User: The starting design is a 64-residue minibinder against a DUF3558 domain-containing protein from Aequorivita. How does it sit?

Target: MNKIILLLTIFILTISCGNSEKSKDGSSGSIFKSEIESPCEILSETEIKEVLGIPPEAETTMEEKDRLYSMCKYKWESVPYNSEVRVGDIRKSVDNPAEMYVTIVKDVTAEQFKKAVATYDDGVNQQGIGEMASWSGKKRQVSFFKDGTLVHVYLRTSADEAENKKNVLAMAKSMSEKF

Starting design: SKQKREIAEEFAKEMLRQAKAAGLPKNAYGPGEINGKPYYVDLYKLKYDPKKIAERVLEILNSL

Folding the sequences together gives this model.
């Protein structure tokens, strides 16, 4: 796991926690969508596999962590991507399981979200994902904001970073539609 | 993983072999590639210790 990504998330959330007063009334619409409490519950395993094109029979390893923020870790050992590595004349091939990490932070204001993503030196605004979204290629991550919730989606499925971008954008869009 | 650890140990040995052939210079870096992109291990900083070099290579392989 990249400690730099977690440090940025922790730093942002620590600064933001001071004003956790309820500032929004639930409207008569979509109240049921805002009741997602676990990052493991945003999309079903079936929905995730459909987005990624992972076979239904592939075993999903799923682990929920609740340290500073709720995180769901997904791994597919049977769906690896390959990286070629070399030192001198010695060439090796390593398999990396496909993996996804999802983080939820509740009670986030739009301004807190904007400050958080502004710290990404390679952040690129994304349209059509939640109310606001940013993609960072260095982090392999989309961060989006909807209805007082900040969601980070990290996804590594390929040695081709353009494929990683396509997959994480599609995943974040699907998740944002559940809020 | 066991595979990445075995690769890291083999890579550390090769980096050391190259450095010894070069006379263990103060600015010795062990060059490697991942998917055609270079990376480097600072062998001098790691005191040419094969275990420390292998651990550093393993960290790099685990970040893929």
């Amino acid at each position: 796991m990249n400690k730099i990504i977690l440090l940025l998330t922790i730093f942002i959330l620590t600064i933001s926690c001071g004003n956790s007063e309820k500032s929004k009334d639930g409207s008569s619409g979509s109240i049921f969508k805002s009741e997602i409490e676990s990052p493991c519950e945003i999309l079903s395993e079936t929905e995730i596999k459909e987005v990624l094109g992972i076979p239904p029979e592939a075993e999903t390893t799923m682990e929920e962590k609740d340290r500073l923020y709720s995180m769901c870790k997904y791994k597919w050992e049977s769906v690896p991507y390959n990286s070629e590595v070399r030192v001198g004349d010695i060439r090796k091939s390593v398999d990396n399981p496909a993996e996804m990490y999802v983080t939820i932070v509740k009670d986030v204001t739009a301004e807190q979200f904007k400050k958080a993503v502004a710290t990404y030196d390679d952040g690129v605004n994304q349209q059509g994902i939640g109310e606001m979204a940013s993609w960072s290629g260095k982090k392999r991550q989309v961060s989006f904001f909807k209805d007082g919730t900040l969601v980070h989606v990290y996804l590594r499925t390929s040695a081709d970073e353009a494929e990683n971008k396509k997959n994480v954008l599609a995943m974040a869009k699907s998740m944002s539609e559940k809020f | 993983s066991k595979q990445k650890r075995e690769i890291a140990e083999e890579f550390a040995k090769e980096m050391l072999r190259q450095a010894k052939a070069a006379g263990l210079p103060k600015n010795a870096y062990g060059p490697g590639e991942i998917n055609g992109k270079p990376y480097y291990v600072d062998l001098y900083k790691l005191k040419y210790d094969p275990k420390k070099i292998a651990e550093r290579v393993l960290e790099i392989l685990n970040s893929l």

Advisor: The structures and binding changes described here are computed predictions, not observations. The binder's first helix lies across the target's strands, with Phe11 against target Val85, Arg86, Val87, Ile90 and Lys92. Binder Glu33 and Asn35 pair backbone to backbone with target Arg86 and Glu84, while Leu61, on the second helix, meets target Val85.

User: The first step combines N35R and L64S, both in loops. Asn35 touches target Ser83 besides bonding to Glu84, and Leu64's backbone hydrogen-bonds to target Tyr81 and Arg140. Would this variant lose grip?

Advisor: Yes, its predicted grip loosens greatly. No reliable bound arrangement emerges, and neither swap can be blamed separately.

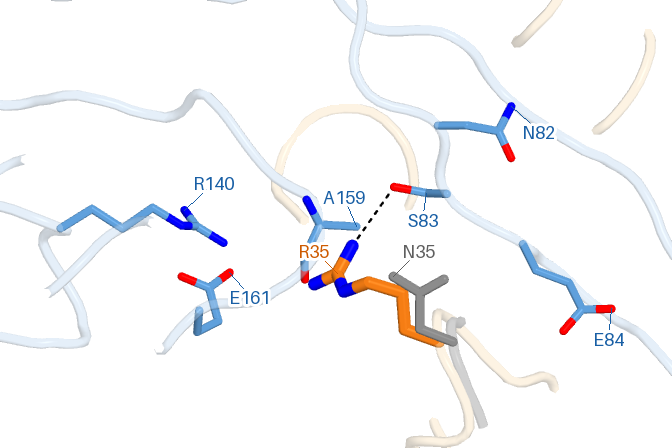
N35R near target Ser83, Glu84 and Ala159, with the old side chain gray, the new one orange and target residues blue. Throughout, dashed lines are the polar contacts of just the one model drawn; the description keeps to bonds found in a majority of the models.

User: Back on the starting design, Glu14 in the first helix rests against target Val87 and Ile90. Does E14D enhance affinity?

Advisor: No, predicted affinity is diminished, and the binder's placement becomes uncertain. Aspartate keeps the charge but is shorter, so it may bring that charge too near these nonpolar side chains.

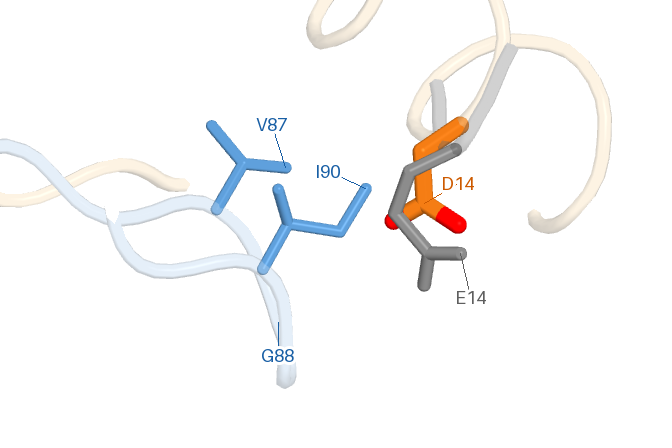
E14D beside target Val87, Gly88 and Ile90.

User: Does N35Q with L61F reduce the binder's hold? Asn35 lies along target Ser83 and Glu84, and Leu61 touches target Val85.

Advisor: No, the modelled hold becomes firmer, making this the current lead. Gln35 keeps the bonds to target Glu84 and adds packing against it and Ala159. Phe61 spans target Val85 and Val94, its backbone bonding to Asn96. Elsewhere, binder Leu64 gains contact with target Ser83, and binder Gln3 loses its bond to target Ser93. Fuller coverage of the valines may help, though either swap could be responsible.

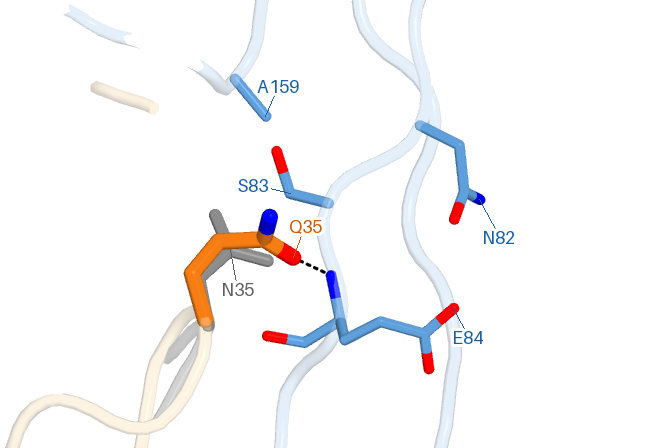
N35Q beside target Ser83, Glu84 and Ala159.

User: F61Y adds a hydroxyl to that ring on target Val85 and Val94. Does it bind less well than the current lead?

Advisor: Yes, far less well in the prediction, with no dependable complex. The valines offer a hydroxyl no side-chain partner, so burying it is probably costly.

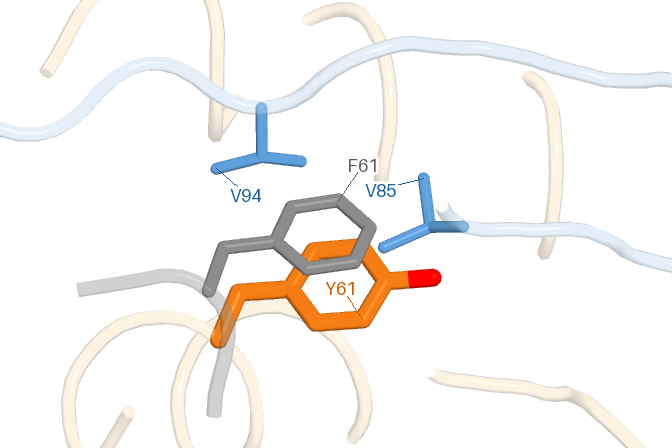
F61Y beside target Val85 and Val94.

User: Glu10, in the first helix, touches target Ile90 and forms a salt bridge with Lys92. Would E10Q lose grip?

Advisor: No, its computed grip stays about the same. Gln10 still touches target Ile90 but lacks the salt bridge, suggesting that the charge pair adds little. The lead keeps Glu10.

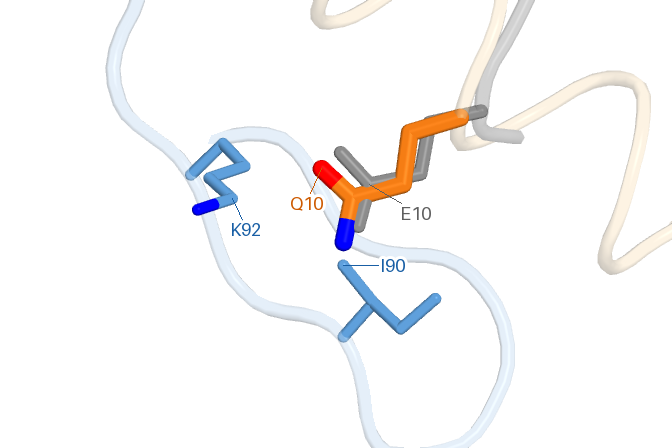
E10Q beside target Ile90 and Lys92.

User: Gly32, in the binder's strand, only grazes target Arg86. Does G32I enhance affinity?

Advisor: No, predicted affinity is comparable, so the lead is unchanged. Ile32 also just brushes Arg86, apparently adding little surface. Packing is lost between binder Met15 and target Val87, and between binder Gln35 and target Glu84.

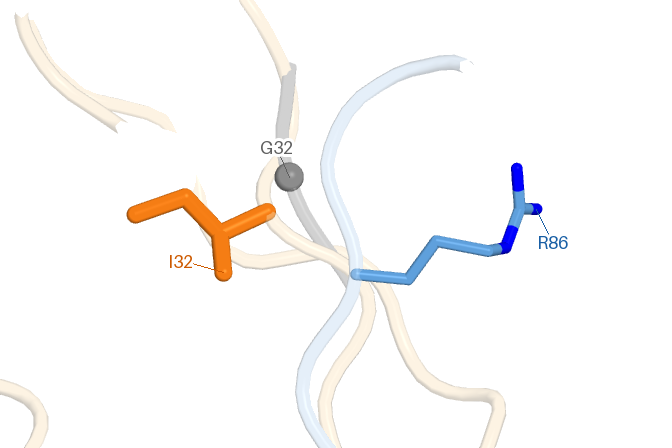
G32I beside target Arg86.

User: Phe11 nestles among target Val85, Arg86, Val87, Ile90 and Lys92. Does F11L reduce the hold?

Advisor: Yes, the expected hold is sharply reduced, and the binder cannot be placed with confidence. Leucine is still hydrophobic, so the ring's size and flat shape probably matter.

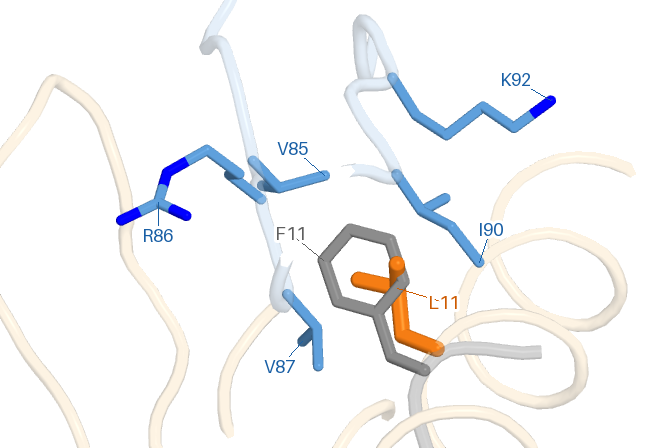
F11L among target Val85, Arg86, Val87, Ile90 and Lys92.

User: With F11S replacing the same ring, does the design bind less well?

Advisor: Yes, it is predicted to bind far less well, again without a trustworthy structure. Small, polar serine would probably leave that nonpolar patch uncovered.

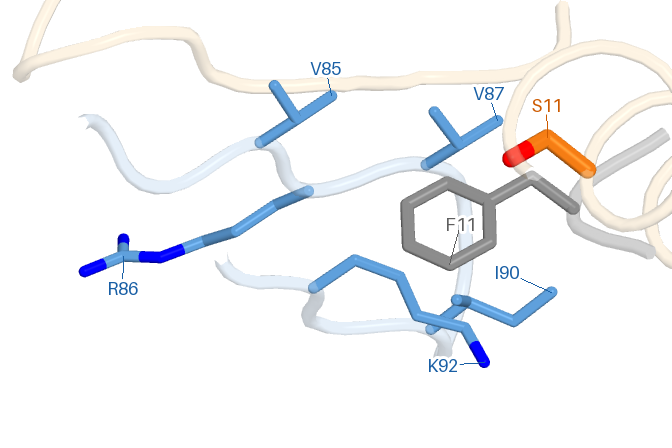
F11S among target Val85, Arg86, Val87, Ile90 and Lys92.

User: Ile34, in the binder's strand, leans on target Val85. Would I34S lose grip?

Advisor: No, its predicted grip tightens, and I34S joins N35Q and L61F in the current lead. Ser34 makes only glancing contact with target Ser83, Glu84 and Val85, which does not explain the gain. Perhaps a smaller side chain lets the strands settle together.

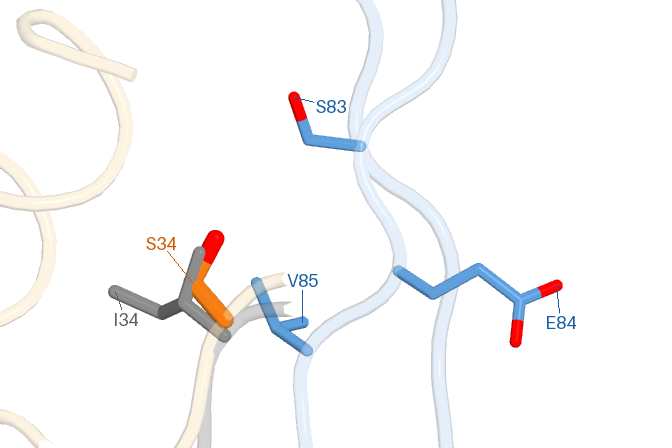
I34S beside target Ser83, Glu84 and Val85.

User: The next step pairs K4E and E14P in the first helix. Lys4 touches target Val94 and hydrogen-bonds to Asn96 and the Asp95 backbone; Glu14 meets target Val87 and Ile90. Is affinity enhanced?

Advisor: No, computed affinity is greatly diminished, with no clear docking position. Proline may disrupt the helix, and glutamate may forfeit lysine's bonds, but their effects cannot be separated.

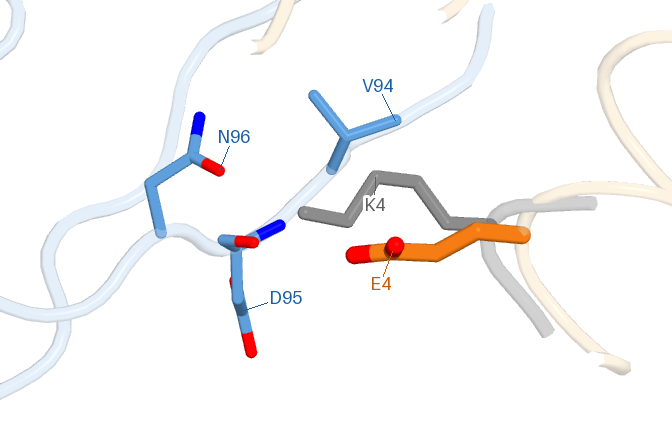
K4E near target Val94, Asp95 and Asn96, with the variant overlaid on the earlier design's pose.

User: Does K4R with Q18N reduce the hold? Lys4 has those same contacts, while Gln18, further along the helix, skims target Val87 and Gly88.

Advisor: Yes, the modelled hold is much reduced, and the new contacts are uncertain. Both swaps are chemically mild, so side-chain length or shape may matter at either position.

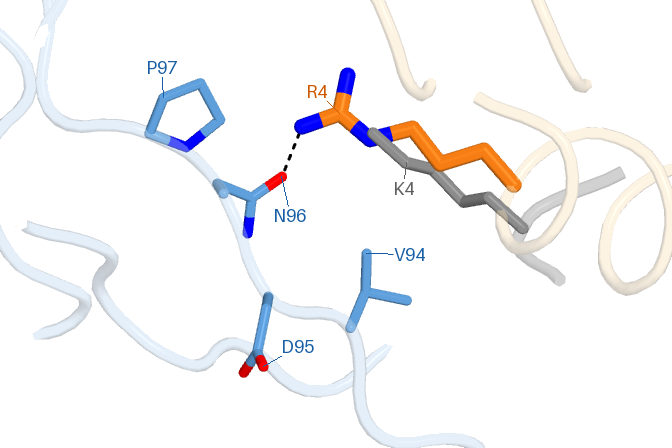
K4R near target Val94, Asp95 and Asn96.

User: Glu33, in the binder's strand, meets target Arg86 through backbone pairing, packing and a salt bridge. Does E33R bind less well?

Advisor: Yes, predicted binding is far weaker, with no convincing fit. Facing the target's arginine with another positive charge probably turns attraction into repulsion.

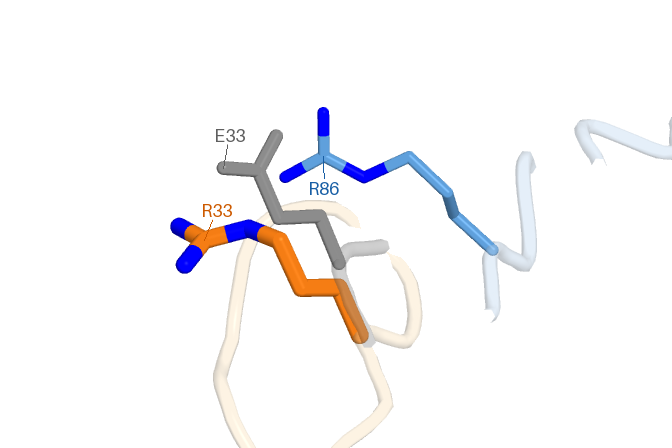
E33R beside target Arg86.

User: E33I instead puts an uncharged side chain opposite target Arg86. Would it lose grip?

Advisor: Yes, its expected grip loosens greatly, and its position is unresolved. Isoleucine suits strands and brings no repulsion, so the two swaps together suggest that the salt bridge itself matters.

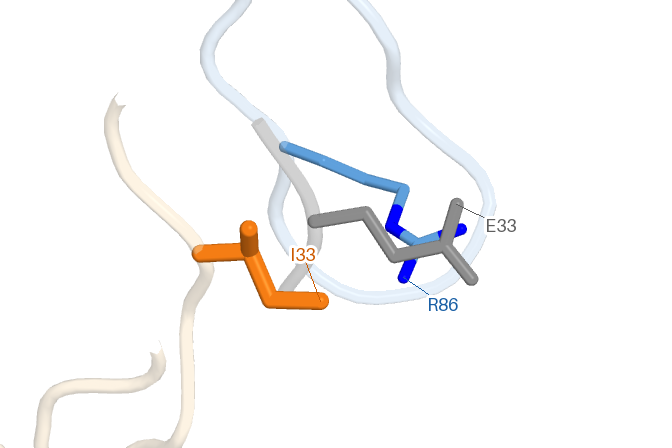
E33I beside target Arg86.

User: Met15, in the first helix, rests on target Val87, which the binder's loop residue Pro31 scarcely reaches. Does M15R with P31M enhance affinity?

Advisor: No, predicted affinity falls steeply, leaving no reliable contacts to inspect. A charge beside the valine or a loop loosened by losing proline could each be responsible.

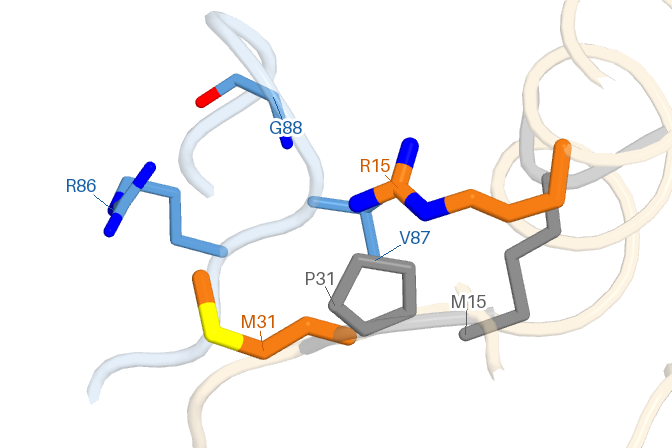
P31M and M15R near target Arg86, Val87 and Gly88, with the variant overlaid on the earlier design's pose.

User: Does E14V reduce the hold, given that Glu14 lies against target Val87 and Ile90?

Advisor: No, the computed hold is essentially unaffected, and the lead keeps Glu14. Val14 retains only the Val87 contact. Charge seems dispensable here, and a short nonpolar side chain may suit this surface better than the short, charged aspartate.

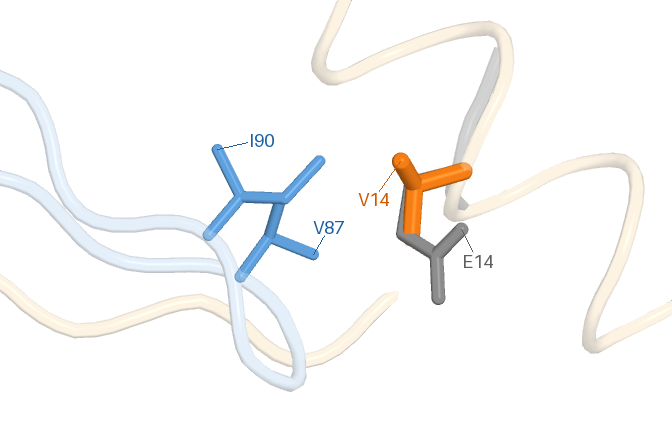
E14V beside target Val87 and Ile90.

User: In the current lead, Gly32 lightly brushes target Arg86 and Val87. Does G32I on this background bind less well?

Advisor: No, it is predicted to bind better and becomes the current lead. Ile32 hardly meets target Arg86, and binder Gln35 loses its packing and hydrogen bonds with target Glu84, so these contacts do not explain the gain. The only sequence difference from the earlier, neutral G32I step is Ser34, which suggests that the two strand positions act together.

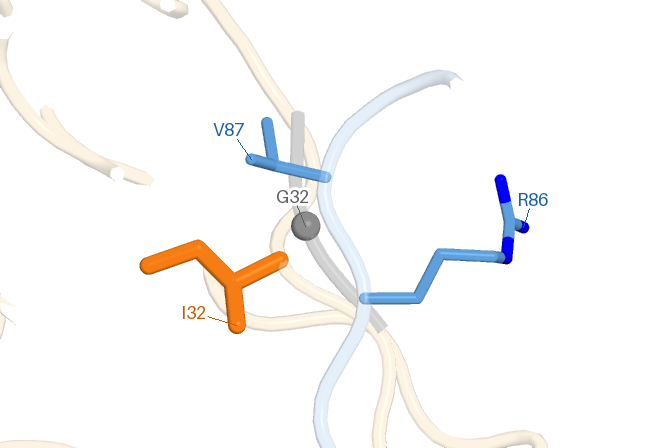
G32I beside target Arg86 and Val87.

User: Which design is best overall?

Advisor: The one carrying G32I, I34S, N35Q and L61F: SKQKREIAEEFAKEMLRQAKAAGLPKNAYGPIESQGKPYYVDLYKLKYDPKKIAERVLEIFNSL

It is predicted to bind far better than the start, with a confidently modelled interface. Ser34 now hydrogen-bonds to the backbone of target Glu84, and Gln35 touches target Ala159. The backbone of binder residues 62 to 64 bonds to target Tyr81, Arg140 and Arg156.

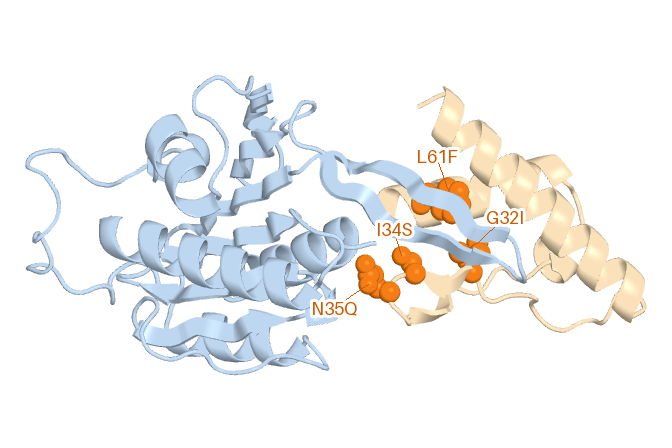
The whole final complex, with the target pale blue, the binder pale orange and side chains that differ from the start as orange spheres.

User: What does this target want from a binder?

Advisor: The predictions favor nonpolar cover for its strands: phenylalanine at binder position 11, over target Val85, Val87 and Ile90, and at position 61, over target Val85 and Val94. They also favor glutamate at 33, pairing with target Arg86 by both backbone and charge. Around it, they prefer small, polar Ser34, with Ile32 once that serine is present. Gln35 belongs to the best design, though its benefit is never separated from Phe61's.

Binder position 10 tolerates glutamine and 14 tolerates valine. The predictions argue against leucine or serine at 11, tyrosine at 61, arginine or isoleucine at 33, and aspartate at 14. They also lean toward keeping the binder's Lys4, Met15, Gln18, Pro31 and Leu64, although that evidence comes only from paired swaps.